# Designing a minibinder for a bacteriocin immunity protein

The target is a bacteriocin immunity protein from Lacticaseibacillus.

Target sequence: MNMVQRNQILFILTGLNLSLKQAASGGLMETEAQEVVDEALDILKRPNVLKNRAADYALSRLYARFTRLIGLQGMKLSAEANQWWQAVKDFMENDIHGELSQVGGPHFII

Starting binder: SEEEATAGMSPEEAAAYKANMKKVRAFNKKELLKPILAIAKQPGISKKRLKAVRKEMKKVARENGEDEFVEALEEVDALQ

Structure prediction before any mutation:
Amino acid sequence: MNMVQRNQILFILTGLNLSLKQAASGGLMETEAQEVVDEALDILKRPNVLKNRAADYALSRLYARFTRLIGLQGMKLSAEANQWWQAVKDFMENDIHGELSQVGGPHFII
Amino acid sequence: SEEEATAGMSPEEAAAYKANMKKVRAFNKKELLKPILAIAKQPGISKKRLKAVRKEMKKVARENGEDEFVEALEEVDALQ
């Protein structure tokens, strides 16, 4: 991803983070969800985050882990948190996926 | 710096470079604002939440010296 995209996803994940903390019940899935987002934010906040594709990997780990919490473990999001999560999904499908295809599709896949 | 990048240029070449860089920065700011303004229109996201997010992002951007990001976030503040 480029720096404009990093700033975009950093904004979205900060909104998700704050909405998760407001809604927190203290459950195990909700605590894990907060940790997953915090870990990605800690990486994405760094000024050198684009080096060695650290931002791409951090976002991919977040997406996989958060998706498992919802889809496999049945975690429910508040209405607001769900809006922020939809924004993450839209970013993953439209902004970052398209860039990865442009930079090196065969090399990236392999 | 802009001074280093224009060293050895004629006044006309330096002015053209500066005008072009201004256009590039304006375009980058516009691209950064698009998804921020799109999320602001989503039903169920409060203006108070958006203001808190912008405040946190400005803190991070200032700490990193990311002036274009700070300017974009302040521009959103003026629109909200």

All structures and binding effects described here are computed predictions, not measurements.

## Design 1

What happens when the binder swaps Ile36 to Met and Glu66 to Ser?

By the model, it is about as likely to bind as the start, which remains the current lead. Met36 keeps isoleucine's contact with target Phe11. Short Ser66 gives up the salt bridge to target Arg6, suggesting that this bridge is dispensable here.

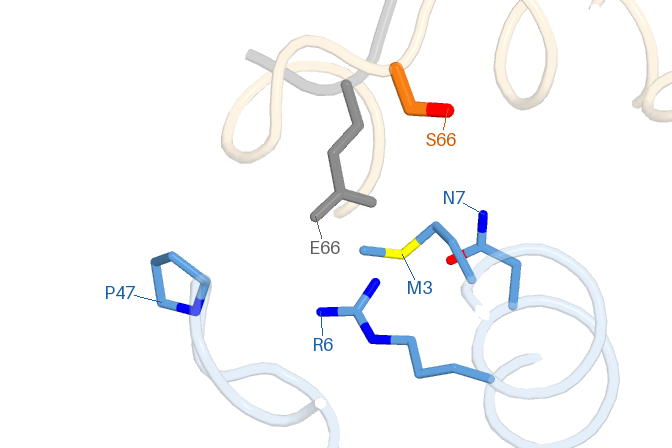
Glu66 to Ser near target Arg6 and Asn7, with the old side chain gray, the new one orange and target residues blue. Dashes in these pictures mark polar contacts in a single prediction; the discussion ignores those that don't recur across predictions.

## Design 2

How does the binder fare with Leu32 to Ala and Arg54 to Met?

Its predicted chance of binding hardly moves. Leu32 rested against target Asn7 and Arg54 against target Phe11, whereas their replacements only graze the target. Neither original contact seems essential.

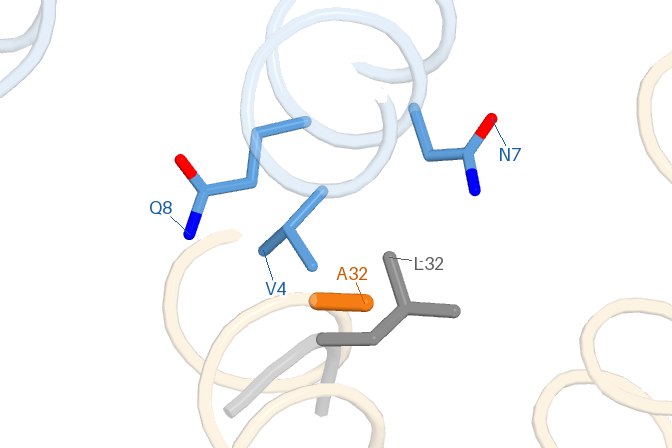
Leu32 to Ala beside target Val4, Asn7 and Gln8.

## Design 3

What follows from swapping binder Ile45 to Trp and Glu66 to Tyr?

The model finds binding about equally likely. Trp45 meets the same target residues as isoleucine, Gln83 and Trp84. Tyr66 trades the salt bridge for hydrogen bonds to target Arg6 and the target Lys45 backbone. Together, the larger rings bring no net benefit.

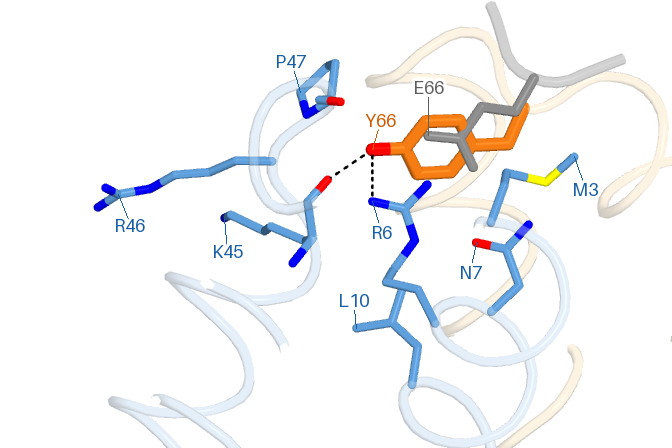
Glu66 to Tyr near target Arg6, Lys45 and Pro47.

## Design 4

What do Ile39 to Trp and Phe69 to Leu do for the binder?

It is more likely to bind, by the model, and becomes the current lead. Trp39 keeps isoleucine's contacts with target Phe11 and Trp84 and also reaches target Ile12 and Ala87. Leu69 lies against target Asn7, as phenylalanine did. Broader cover of the hydrophobic patch may help, but neither swap is tested alone.

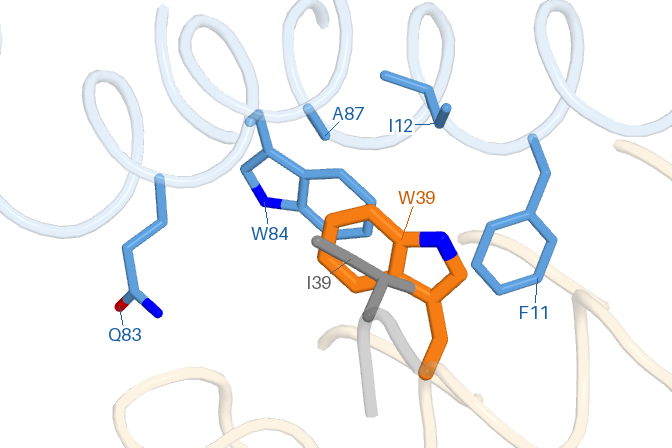
Ile39 to Trp among target Phe11, Ile12, Trp84 and Ala87.

## Design 5

How does the current lead respond to Asn28 to Glu and Ala61 to Tyr?

Binding becomes more likely in the model, so both swaps carry forward. Neither position had a steady target contact before. Now Glu28 touches target Met3, while Tyr61 hydrogen-bonds to target Asn7 and leans on target Leu10. The longer side chains plausibly help by extending the interface.

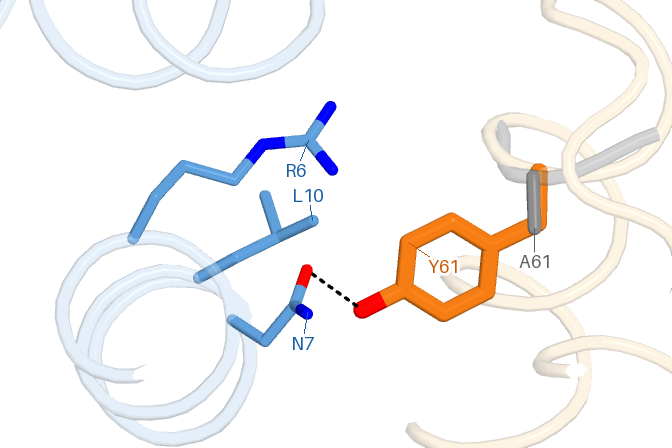
Ala61 to Tyr beside target Arg6, Asn7 and Leu10.

## Design 6

What comes of Leu32 to Phe and Pro35 to Gln in the binder's second helix?

This design is more likely to bind, by the model, and takes over as the current lead. Phe32 keeps the contact with target Asn7 and adds target Phe11. Gln35 settles against target Gln8, which proline only brushed. Aromatic packing could contribute, as could removing a helix-disrupting proline.

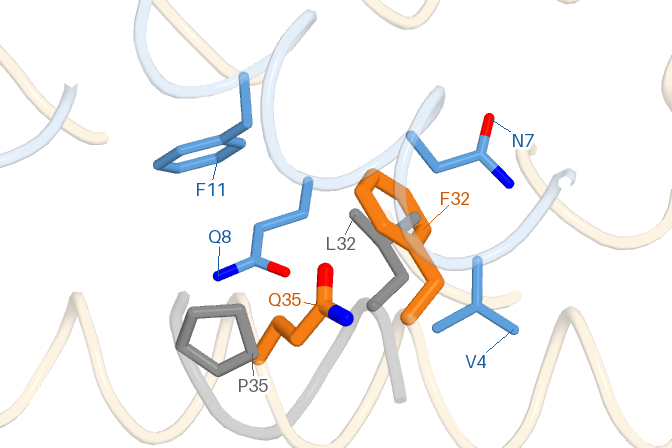
Leu32 to Phe and Pro35 to Gln near target Asn7, Gln8 and Phe11.

## Design 7

What if the binder swaps Phe27 to Tyr and Leu69 to Glu?

The modelled likelihood of binding stays level, and the current lead stands. Tyr27 loosens the contact with target Val4, while Glu69 stays against target Asn7 and adds a hydrogen bond to it. Binder Phe32 loses target Phe11, so gains and losses may cancel.

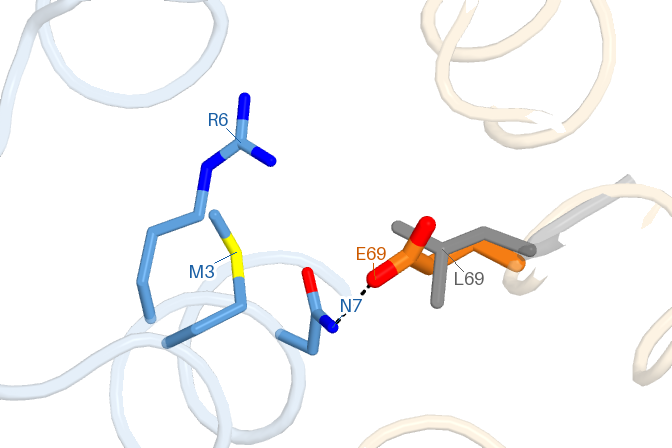
Leu69 to Glu near target Met3, Arg6 and Asn7.

## Design 8

Where do Trp39 to Tyr and Val53 to Thr leave the binder?

It is about as likely to bind as the current lead, by the model. The smaller Tyr39 holds target Phe11 and Ile12 but loses target Trp84 and Ala87. Thr53, shaped like valine but polar, keeps target Phe11 and Thr14 and exchanges target Trp84 for Gly15.

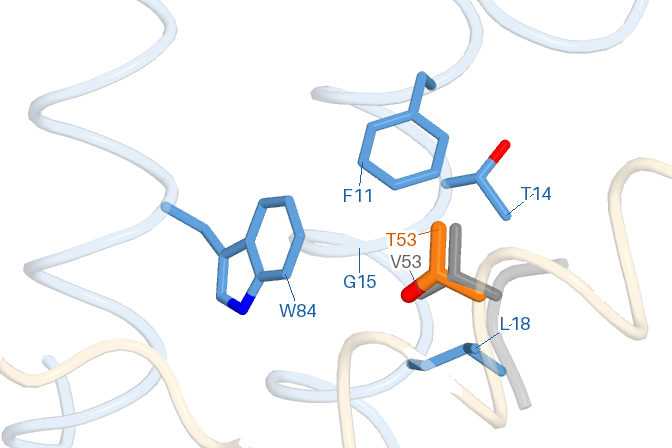
Val53 to Thr among target Phe11, Thr14, Gly15 and Trp84.

## Design 9

How do Phe32 to Lys and Ile36 to Trp affect the binder?

The model makes it far less likely to bind. Lys32 leaves target Asn7 and Phe11 for target Val4 and a salt bridge with target Asp95. Trp36 spreads beyond target Phe11 to Gln8 and Ile12. The binder shifts, losing the hold of its residues 27, 28 and 31 on target Met3 and Val4. Charge or bulk beside the hydrophobic patch may spoil the fit.

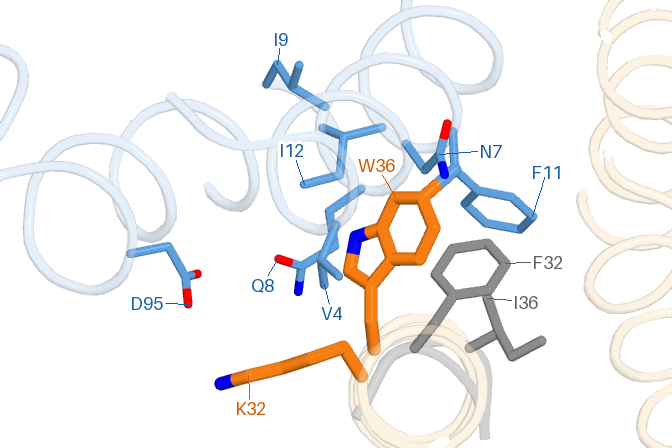
Phe32 to Lys and Ile36 to Trp near target Val4, Phe11 and Asp95, with the old binder laid onto the new pose.

## Design 10

What results from swapping binder Leu50 to Met and Glu66 to Thr?

Predicted binding becomes far less likely. Met50 retains leucine's contacts with target Phe11 and Trp84, but binder Trp39 loses target Trp84 and Ala87. Thr66 drops the salt bridge to target Arg6. Because design 1 tolerated losing that bridge, disturbed hydrophobic packing is a plausible, though unproven, cause.

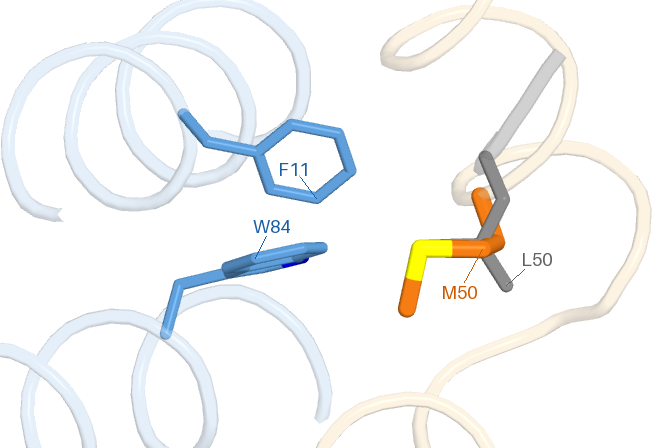
Leu50 to Met beside target Phe11 and Trp84.

## Design 11

What happens with Val53 to Ile and Leu69 to Arg in the binder?

It is less likely to bind, by the model. Ile53 keeps valine's contacts and adds target Gly15. Arg69 leaves target Asn7 for Met3 and brings a positive charge near target Arg6, while binder residues 27, 28 and 31 lose their contacts. Charge repulsion may be responsible.

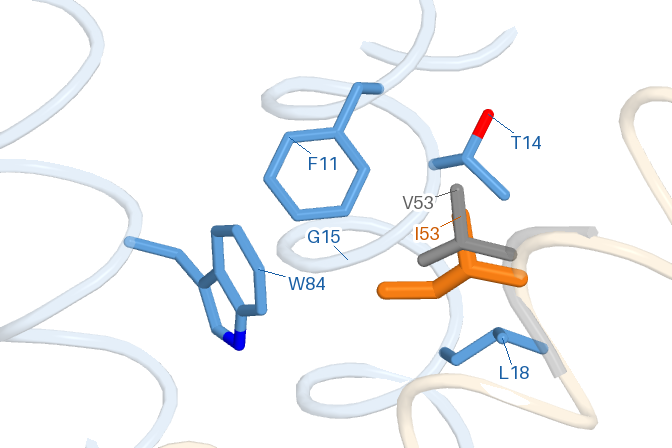
Val53 to Ile near target Phe11, Gly15 and Trp84, with the old binder laid onto the new pose.

## Design 12

What is the effect of Gly44 to Thr and Ile45 to Asn in a binder loop?

The computed chance of binding is essentially unchanged. Gly44 skimmed target Gln83, and Ile45 lay against target Gln83 and Trp84; neither replacement makes steady contact. The loop seems to contribute little, although binder Arg49 may compensate by reaching target Trp84.

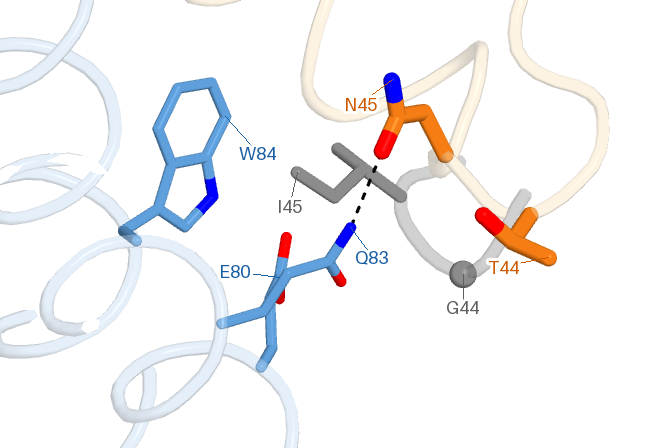
Gly44 to Thr and Ile45 to Asn near target Glu80, Gln83 and Trp84.

## Design 13

How does a binder with Trp39 to Ile and Arg49 to Met compare with the current lead?

The two are about equally likely to bind, by the model. Ile39 keeps tryptophan's partners except target Ala87. Met49 loses the salt bridge to target Glu80 and the hydrogen bond to target Gln22, but gains target Ser19 and Trp84. Either new contacts compensate, or Trp39 matters less than design 4 suggested.

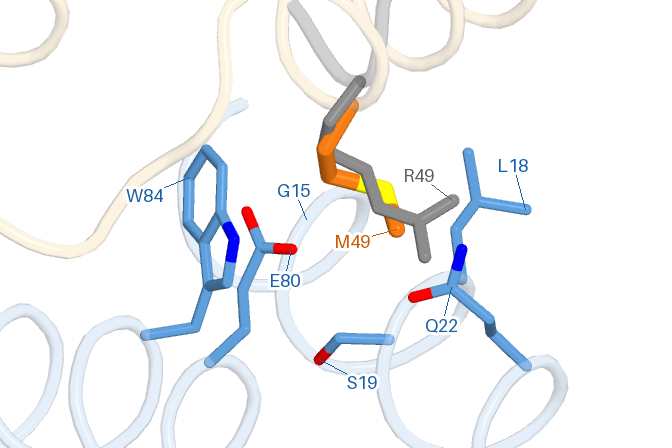
Arg49 to Met among target Leu18, Ser19, Glu80 and Trp84.

## Design 14

What about binder Trp39 to Tyr together with Arg49 to Phe?

In the model, binding is neither more nor less likely. Tyr39 keeps target Phe11 and Trp84 but loses target Ile12 and Ala87. Phe49 replaces arginine's polar bonds with broad packing that includes target Leu18, Glu80 and Trp84. This site apparently accepts either chemistry.

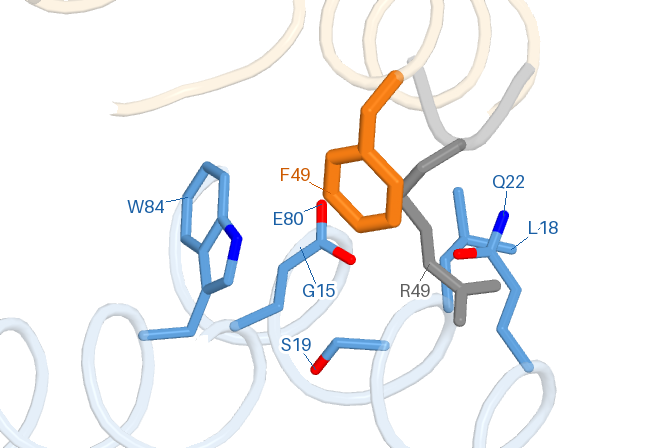
Arg49 to Phe among target Leu18, Gln22, Glu80 and Trp84.

## Design 15

How does the binder respond to Pro43 to Gln and Tyr61 to Ala?

By the model, it becomes less likely to bind. Gln43 preserves the backbone hydrogen bond to target Gln83, but Ala61 loses tyrosine's hydrogen bond to target Asn7 and its contact with target Leu10. The binder shifts, shedding contacts with target Met3 and Val4. With design 5, this points to Tyr61 as an anchor, though neither design isolates it.

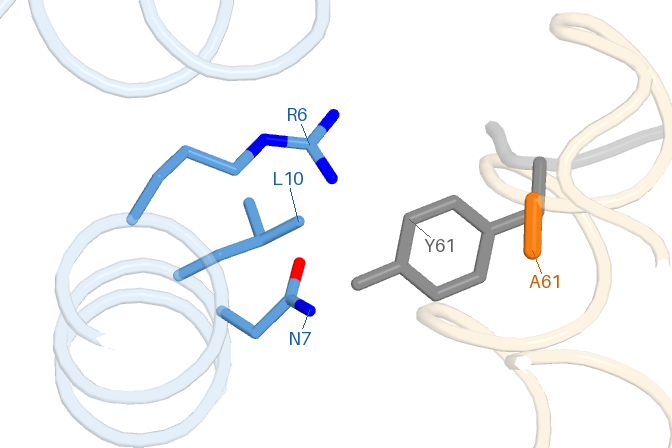
Tyr61 to Ala beside target Arg6, Asn7 and Leu10.

## Design 16

What do the binder swaps Gly44 to Ser and Arg49 to Leu bring?

They leave predicted binding about as likely as before. Ser44 hydrogen-bonds to target Gln83, while binder Pro43 loses its bond to that residue. Leu49 gives up arginine's polar bonds, keeps touching target Leu18 and Glu80, and adds target Trp84. Again, hydrophobic packing seems an adequate substitute.

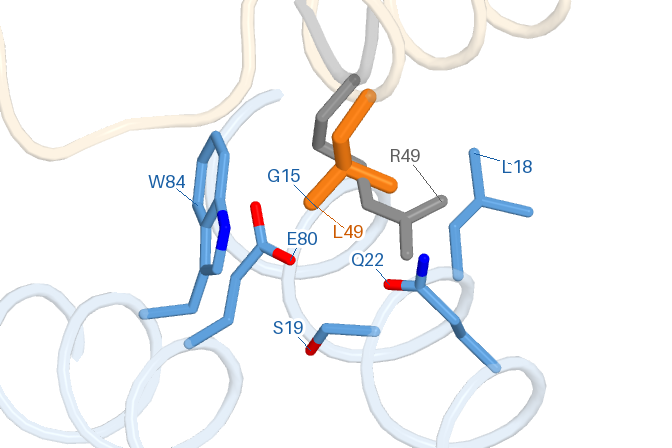
Arg49 to Leu near target Leu18, Glu80 and Trp84.

## Design 17

What if binder Val53 to Ile is paired with Glu66 to Gln?

The model sees no real change in the likelihood of binding. Ile53 again adds target Gly15, and neutral Gln66 turns the salt bridge with target Arg6 into a hydrogen bond. Since Ile53 is tolerated here, Arg69 is the likelier cause of the decline in design 11.

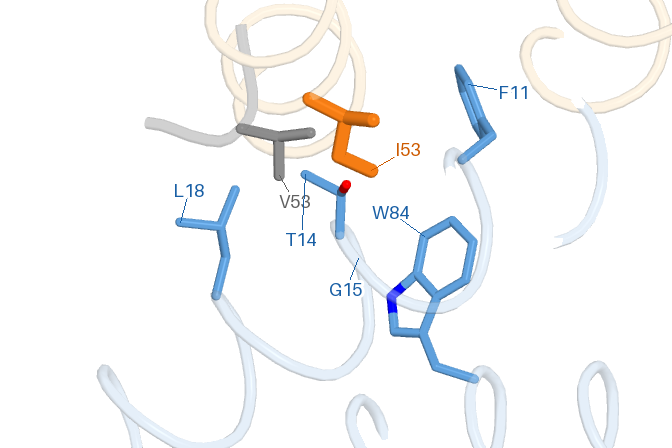
Val53 to Ile among target Phe11, Thr14, Gly15 and Trp84.

## Design 18

How does the binder fare with Glu28 to Ser and Asn64 to Gln?

Binding is less likely, by the model. Ser28 still touches target Met3. Gln64 keeps asparagine's contacts with target Lys45 and Pro47 and adds a hydrogen bond to target Arg6, which loses its salt bridge with binder Glu66. That loss was tolerated elsewhere, so the contacts do not clearly explain the result.

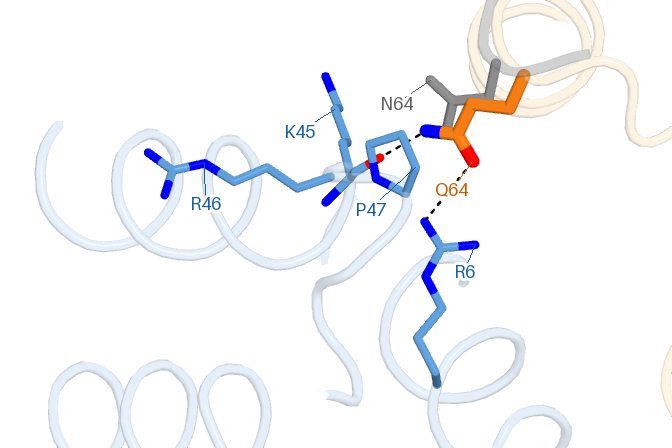
Asn64 to Gln near target Arg6, Lys45 and Pro47.

## The best design

Design 6 is the best overall and is far more likely to bind than the start, by the model. It carries Asn28 to Glu, Leu32 to Phe, Pro35 to Gln, Ile39 to Trp, Ala61 to Tyr and Phe69 to Leu.

Final binder: SEEEATAGMSPEEAAAYKANMKKVRAFEKKEFLKQILAWAKQPGISKKRLKAVRKEMKKVYRENGEDELVEALEEVDALQ

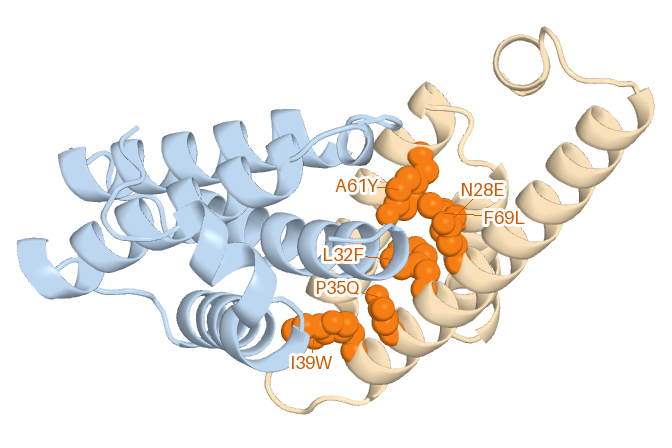
The final complex, with the target pale blue, the binder pale orange and side chains that differ from the start as orange spheres.

## What this target wants

The predictions favor hydrophobic cover over target Phe11 and Trp84, supplied by binder Phe32, Ile36, Trp39, Leu50, Val53 and Met57. In the combinations tried, position 39 also accepts Tyr or Ile, and position 53 accepts Thr or Ile.

They also favor reaching toward the target's N-terminus, with binder Tyr61 on target Asn7 and Leu10, binder Gln35 on target Gln8, and binder Phe27, Glu28 and Glu31 on target Met3 and Val4. Binder position 49 can be arginine or hydrophobic, and loop positions 44 and 45 are permissive.

The predictions argue against a positive charge at binder position 69, near target Arg6, and against shrinking Tyr61 to Ala. They also disfavor the binder pairs Lys32 with Trp36, Met50 with Thr66, and Ser28 with Gln64, although each swap's share of the effect remains uncertain.